# A nanobody interface with a tryptophan-rich protein from Mastigocoleus

The target was a tryptophan-rich protein from Mastigocoleus, or possibly one domain of it: MPKKQKYPHLLNSKWTSQKKIDGWRHFRVINRKNQSKWVYAEMVAACDPEVRFWINAQLLKDRSQWEAGWLSLREMHGGD

The binder was a nanobody, which began as: EVQLVESGGGLVQAGGSLRLSCVASGITKRTKPMAWYRQPPGNERDWVATIIYGLEYYADSVKGRFTVSRDNAKNTLYLQMNSLEPEDTATYYCWDIDNEIWGQGTLVTVSS

Predicted starting complex, target first:
């Protein structure tokens, strides 16, 4: 019996990095794959398809580095 | 062809330090994430640290003790390991997810 998929909402999810990655903060998961017991997500910058990379999906759980959704700087700093 | 070669392992006393290196050969992008994993004797391989464009991510068990870094000019990934504990004993691997390649590993043994 196949196990329930880890990270069932990962594909097409949107993320904001707390720091710029190659100039960008907004990313979308466009692909996923399993490697051993790990799930990897392919991230692409929202506005630059050439900025893309694979990460272990558990890194997205680090809320000091990632927030769910595409947040503006105002939203990151509390709305003012 | 991309190859990964780890080095720097050895025997060290608890509380000591080691610096591991992983040299990547072949064409690599400087924006490519690189990661360290480790496999303790008789156990599964576990994630240790990842570096992406200078952003550092760590497993809870090594936070504050280990530092991952990267020298893009030398295609080299480093892992500085401080305050080593016997539970850190493992074979340490670097990992290239894009090419799905592991290195051969370097053994770190921490004696009490």
């Amino acid at each position: 019996m196949p196990k329930k998929q880890k990270y069932p909402h990962l594909l097409n999810s949107k993320w904001t990095s707390q720091k710029k990655i190659d100039g960008w903060r907004h990313f979308r998961v466009i692909n996923r794959k399993n490697q051993s017991k790990w799930v990897y997500a392919e991230m692409v910058a929202a506005c630059d398809p050439e900025v893309r990379f694979w990460i272990n999906a558990q890194l997205l759980k680090d809320r000091s580095q990632w927030e769910a959704g595409w947040l503006s700087l105002r939203e990151m700093h509390g709305g003012d | 062809e991309v190859q990964l070669v780890e080095s720097g392992g050895g025997l060290v006393q608890a509380g000591g330090s080691l610096r591991l290196s992983c040299v990547a050969s072949g064409i690599t992008k400087r924006t490519k994430p690189m990661a360290w994993y480790r496999q303790p004797p008789g156990n599964e391989r576990d994630w240790v640290a990842t570096i992406i464009y200078g952003l550092e991510y760590y497993a809870d068990s090594v936070k504050g003790r280990f530092t991952v870094s990267r020298d893009n000019a030398k295609n080299t990934l480093y892992l500085q390991m401080n305050s080593l504990e016997p539970e850190d004993t493992a074979t340490y691997y670097c990992w290239d997810i894009d090419n799905e390649i592991w290195g051969q590993g370097t053994l770190v043994t921490v004696s009490s």

The target's site centred on strands bearing W38, Y40, F53, W54, I55 and W66, together with helical L59. Target K33 and the loop residues K19, I21, D22, K37 and Q65 also took part.

The structures and binding effects described here were computed, not measured. Each mutant was compared with the parent sequence, meaning the best design up to that point. All mutations were in the binder, numbered sequentially along its chain rather than by an antibody scheme.

## The CDR2 face

The first mutant combined Y53->N and Y57->N. Binder Y53 had rested against target I21, D22 and F53, while Y57 touched target L59, Q65 and W66 and hydrogen-bonded to the last. The pair was predicted to be very harmful. No reliable binding arrangement emerged, plausibly because two small amides could not cover the surface that two rings had.

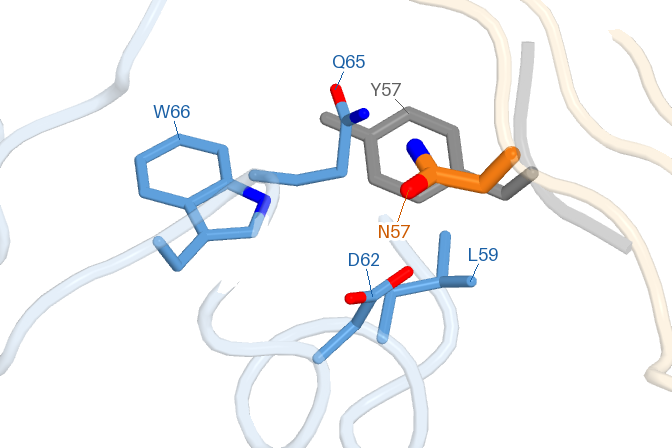
Y57->N is shown with the old side chain in gray, the new one in orange, and target L59, D62, Q65 and W66 in blue. The close-ups each come from a single predicted structure, whose polar contacts are dashed; only those that persist from model to model count as bonds in the text.

Next came I52->V, at a residue touching target F53 and I55, with Y53->W beside target I21 and D22. The modelled interaction got much weaker, and the binder's placement became uncertain. Trimming one side chain while enlarging its neighbour may have spoiled the fit around target F53.

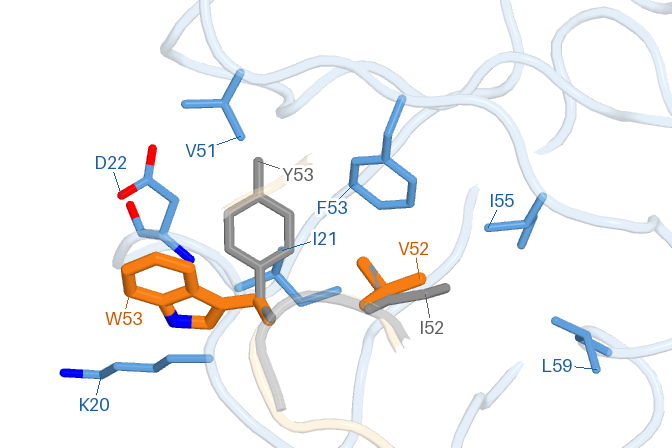
Y53->W and I52->V are shown near target I21, D22, F53 and I55.

Y53->F removed the hydroxyl from the ring beside target I21, D22 and F53, and E56->S changed a residue whose backbone hydrogen-bonded to target Q65. This was predicted to be harmless but no improvement, so the parent sequence stayed. Both positions kept their contacts, suggesting that neither the hydroxyl nor the glutamate's charge contributed much.

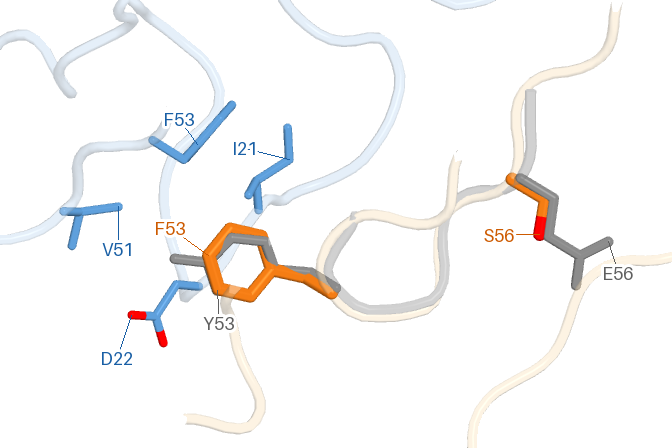
Y53->F and E56->S are shown with target I21, D22, V51 and F53.

L55->D replaced a leucine lying against target K19 and I21, and came with E56->Q at the backbone link to target Q65. The result was computed to be strongly unfavorable, with no dependable pose. Aspartate probably suited the nonpolar side chain of target I21 poorly, despite the nearby lysine.

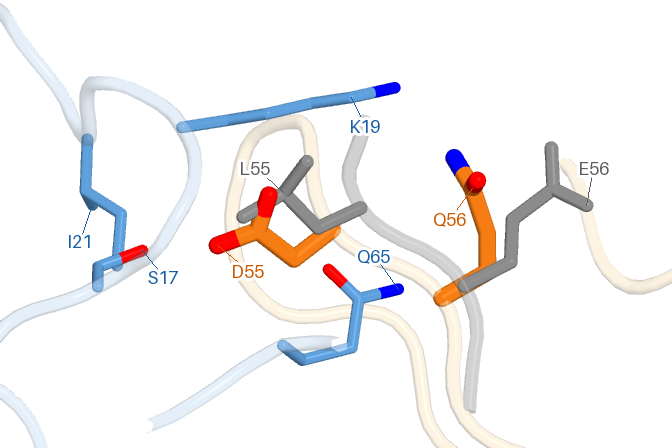
L55->D and E56->Q are laid onto the parent pose, near target K19, I21 and Q65.

T50->I altered a contact with target L59, while Y57->F took the hydroxyl from the tyrosine that hydrogen-bonded to target W66. The modelled interaction got weaker, and its geometry was uncertain. Losing that bond or crowding target L59 could have been responsible.

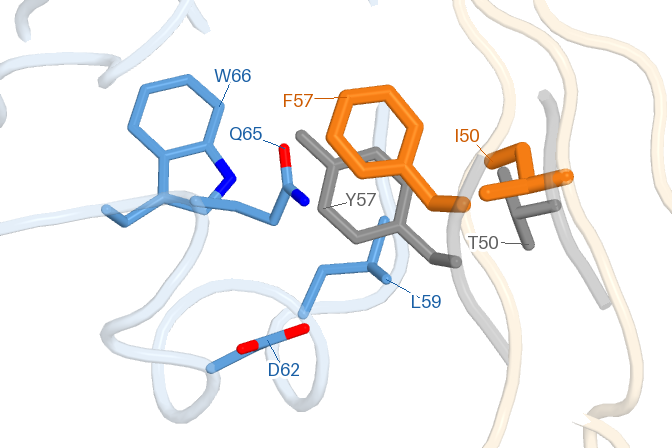
Y57->F and T50->I are shown beside target L59, D62, Q65 and W66.

I52->Y and Y53->E changed two neighbours that both leaned on target F53. Together they were predicted to be very harmful, leaving no trustworthy complex. Tyrosine may have been too bulky at binder position 52, or glutamate may have brought its charge too near target D22.

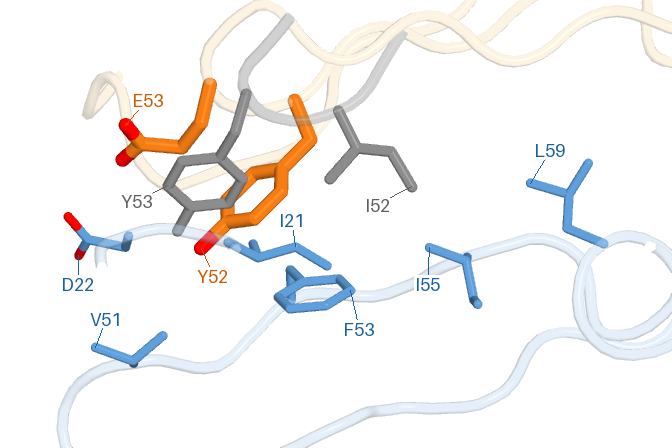
I52->Y and Y53->E are shown among target I21, D22, F53 and I55.

## CDR2 and CDR3 across the strands

I52->L reshaped the side chain touching target F53 and I55. Its partner, W95->Q, replaced a ring that contacted target Q35 and hydrogen-bonded to target Y40. This mutant was computed to be favorable and became the parent sequence. L52 now met target I21 and F53, and Q95 kept a hydrogen bond to target Y40. Elsewhere, binder I97 reached target I55, D98 bonded to the backbone of target W54, and E100 settled against target K33. The smaller residue at 95 may have let CDR3 sit closer, although neither mutation was tested alone.

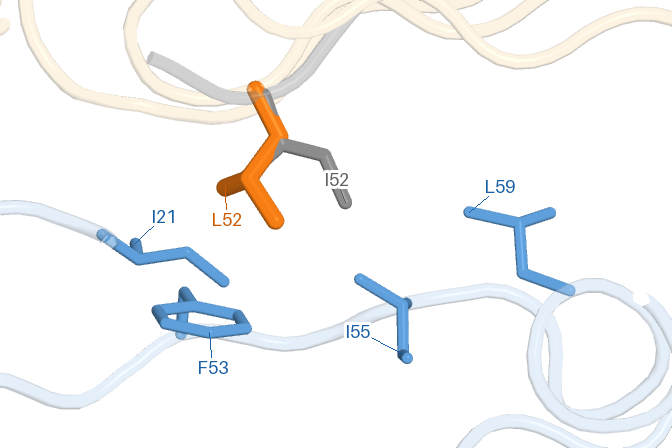
I52->L is shown with target I21, F53, I55 and L59.

Y57->S shortened a residue then touching target L59 and Q65, and E100->Q neutralized the salt-bridge partner of target K33. The modelled interaction got weaker. S57 retained only target L59, while Q100 touched target K33 and hydrogen-bonded to target Q35. Binder L55 shifted from target K19 and I21 to target Q65 and W66, and Q95 lost its packing against target Y40. The new contacts apparently did not repay the loss of the ring and the charge pair.

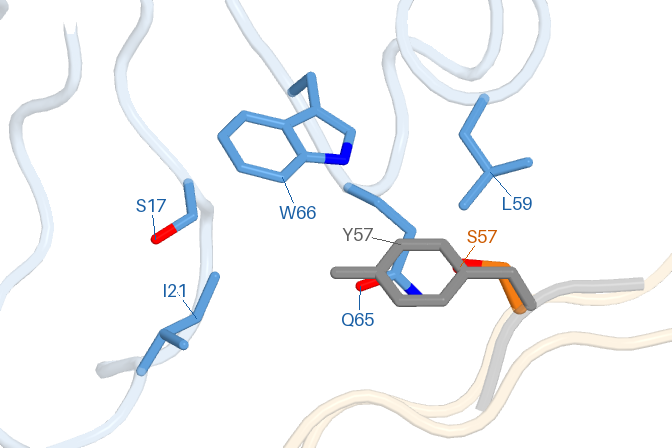
Y57->S is shown near target I21, L59, Q65 and W66.

L52->H put a polar ring where leucine had met target I21 and F53, and Y57->R put a charge where tyrosine had met target L59 and Q65. The combination was computed to be highly unfavorable. The binder could not be placed reliably, perhaps because both largely nonpolar contacts were disturbed at once.

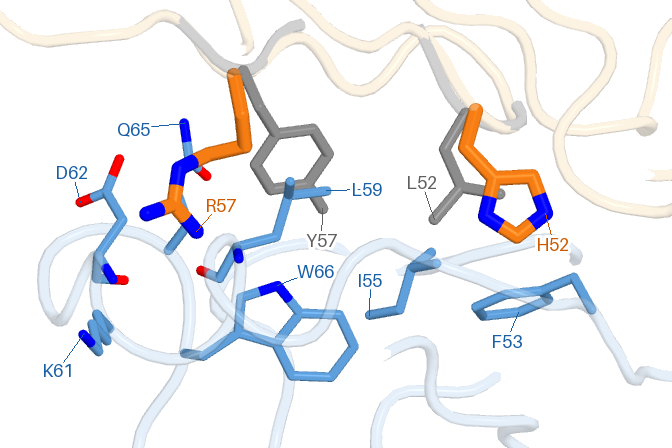
Y57->R and L52->H are laid onto the parent pose, beside target F53, L59, Q65 and W66.

T50->D, facing target L59, was paired with L55->F, facing target K19 and I21. The modelled interaction got far weaker, and no convincing pose remained. The cost of burying a carboxylate against leucine was one likely cause.

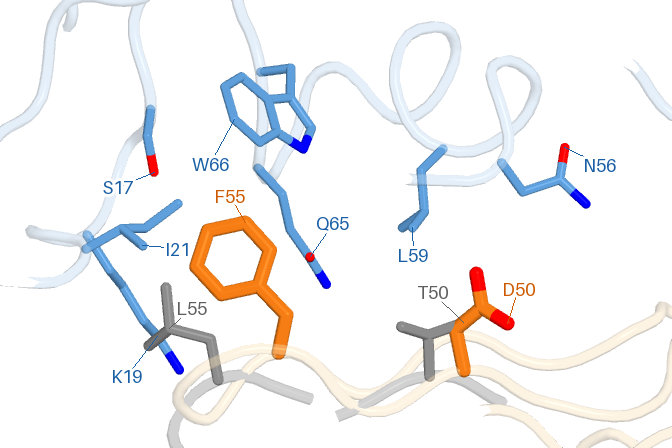
L55->F and T50->D are shown with target K19, I21, L59 and W66.

D98->S and E100->K replaced two CDR3 acids, one bonded to the backbone of target W54 and the other paired with target K33. This was predicted to be harmful. S98 only grazed target W54, and K100 lay against target K33 without a salt bridge. The loss of both polar links, with like charges now adjacent, probably explained the result.

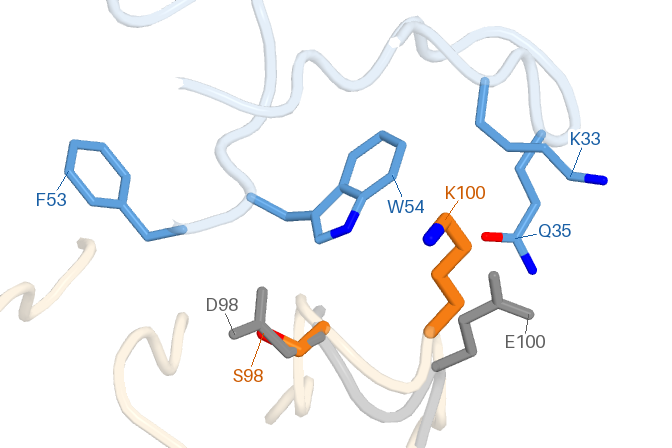
E100->K and D98->S are shown near target K33, Q35, F53 and W54.

L55->F, at the contact with target K19 and I21, was also tried with Y57->M, at the contact with target L59 and Q65. The pair was computed to be unfavorable. F55 added target Q65 and W66, and M57 added target D62 and W66, while binder I97 lost target I55. These broader contacts did not readily explain the outcome.

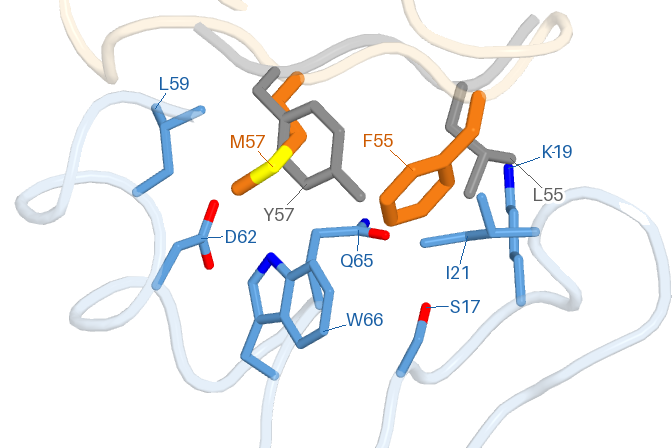
L55->F and Y57->M are shown among target K19, I21, L59, Q65 and W66.

## Around the target's K19 to D22 loop

Y53->D replaced the ring against target I21, D22 and F53, and I97->T shrank a residue touching target Y40, W54 and I55. The modelled interaction got much stronger, and both mutations joined the parent sequence. D53 kept target I21 and hydrogen-bonded to the backbone of target D22, while T97 kept target Y40 and W54. Binder T31 gained contact with target D22, and K32 bonded to the backbone of target R52. The backbone bond from binder R45 moved from target K37 to W38, and salt bridges from binder E44 to target K37 and binder K63 to target D62 disappeared. The smaller side chains may have allowed a snugger seating, but their separate shares were unknown.

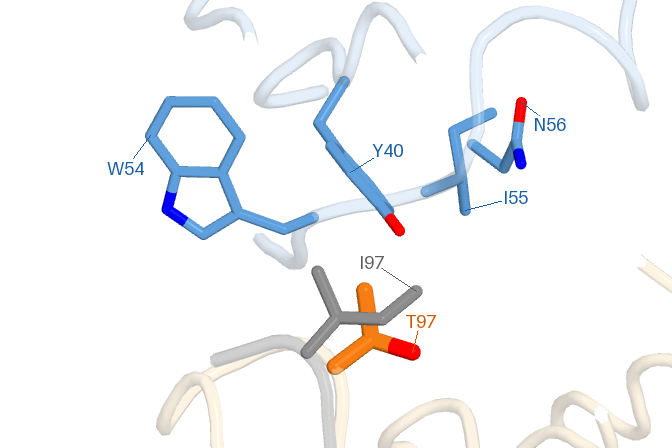
I97->T is shown beside target Y40, W54, I55 and N56.

L52->P and L55->V changed two leucines that shared target I21 and touched target F53 and K19, respectively. They were predicted to be severely harmful, and the pose became unreliable. Proline may have distorted CDR2, while valine offered less reach.

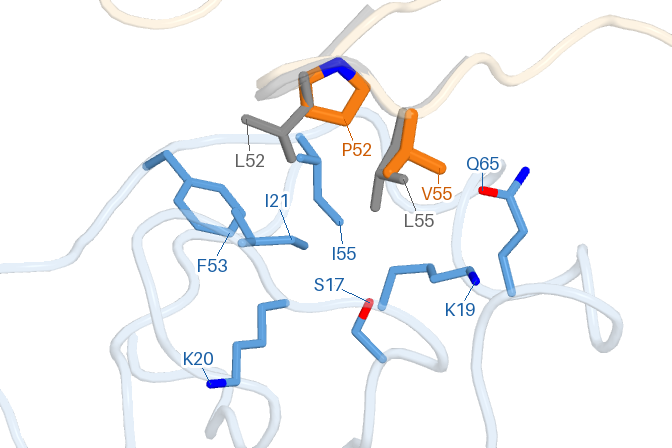
L55->V and L52->P are laid onto the parent pose, near target K19, I21 and F53.

T31->S removed a methyl group from the CDR1 residue touching target D22, and E56->L changed the residue whose backbone bonded to target Q65. The mutant was computed to be unfavorable. Both contacts survived, but binder R45 lost its backbone bond to target W38. The local contacts offered no clear reason.

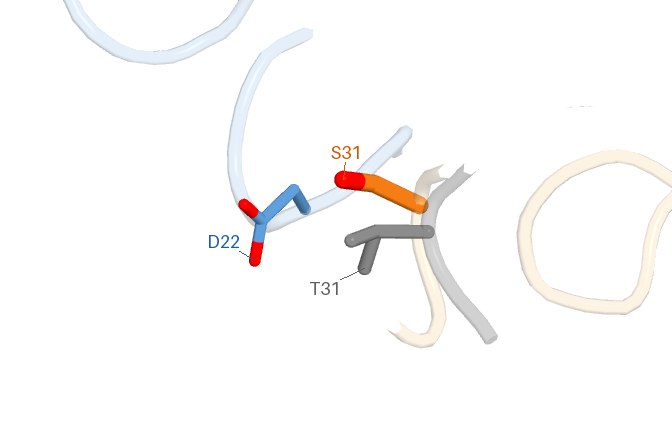
T31->S is shown next to target D22.

D53->H replaced the aspartate that touched target I21 and bonded to the backbone of target D22, alongside E56->S at the link to target Q65. The modelled interaction got weaker. S56 kept its bond, whereas H53 touched target I21 and D22 without one. The recently gained contacts of binder T31, K32 and R45 vanished, and the salt bridge from E44 to target K37 returned. Because E56->S had appeared in a neutral mutant, histidine was the likelier cause.

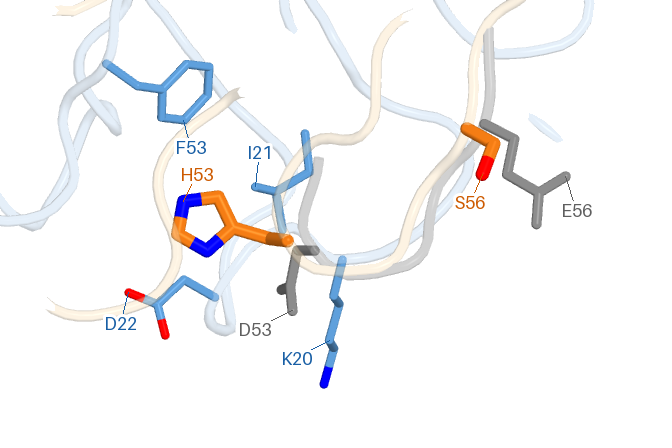
D53->H and E56->S are shown with target K20, I21, D22 and F53.

## The whole interface

The best design carried I52->L, Y53->D, W95->Q and I97->T, and was predicted to bind much more favorably than the start, in a confidently modelled pose: EVQLVESGGGLVQAGGSLRLSCVASGITKRTKPMAWYRQPPGNERDWVATILDGLEYYADSVKGRFTVSRDNAKNTLYLQMNSLEPEDTATYYCQDTDNEIWGQGTLVTVSS

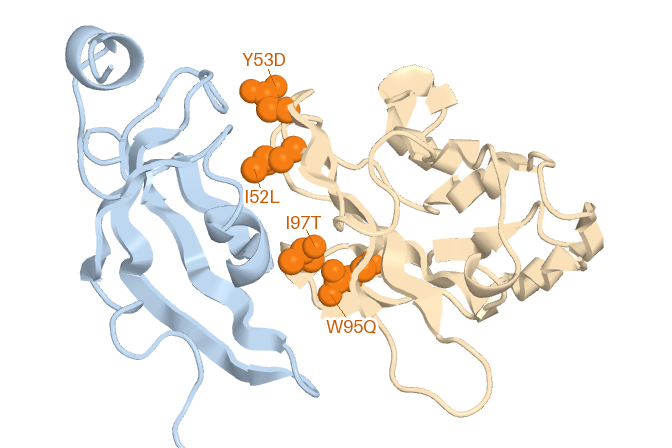
The final complex is shown with the target in pale blue, the binder in pale orange, and side chains that differ from the start as orange spheres.

The predictions favored medium-sized aliphatic side chains at binder positions 52 and 55, where leucines covered target K19, I21 and F53. They also favored keeping binder T50 against target L59, and Y57 against target L59, Q65 and W66. Every mutant that replaced T50, L55 or Y57 fared worse, though each carried a second mutation. Framework Y37 and W47, which lay against target W38, were never varied.

The preferred polar contacts were specific. Binder D53 and D98 bonded to the target's backbone, Q95 and T97 met target Y40, and acidic E100 paired with target K33. Binder position 56 bonded through its backbone and appeared to tolerate serine.

Within the limits of paired mutations, the predictions argued against acids at binder positions 50 and 55, aromatic residues or proline at 52, and a positive charge at 100. Extra bulk or additional salt bridges did not ensure a better predicted fit, and the best design combined compact nonpolar packing with hydrogen bonds to the target's backbone.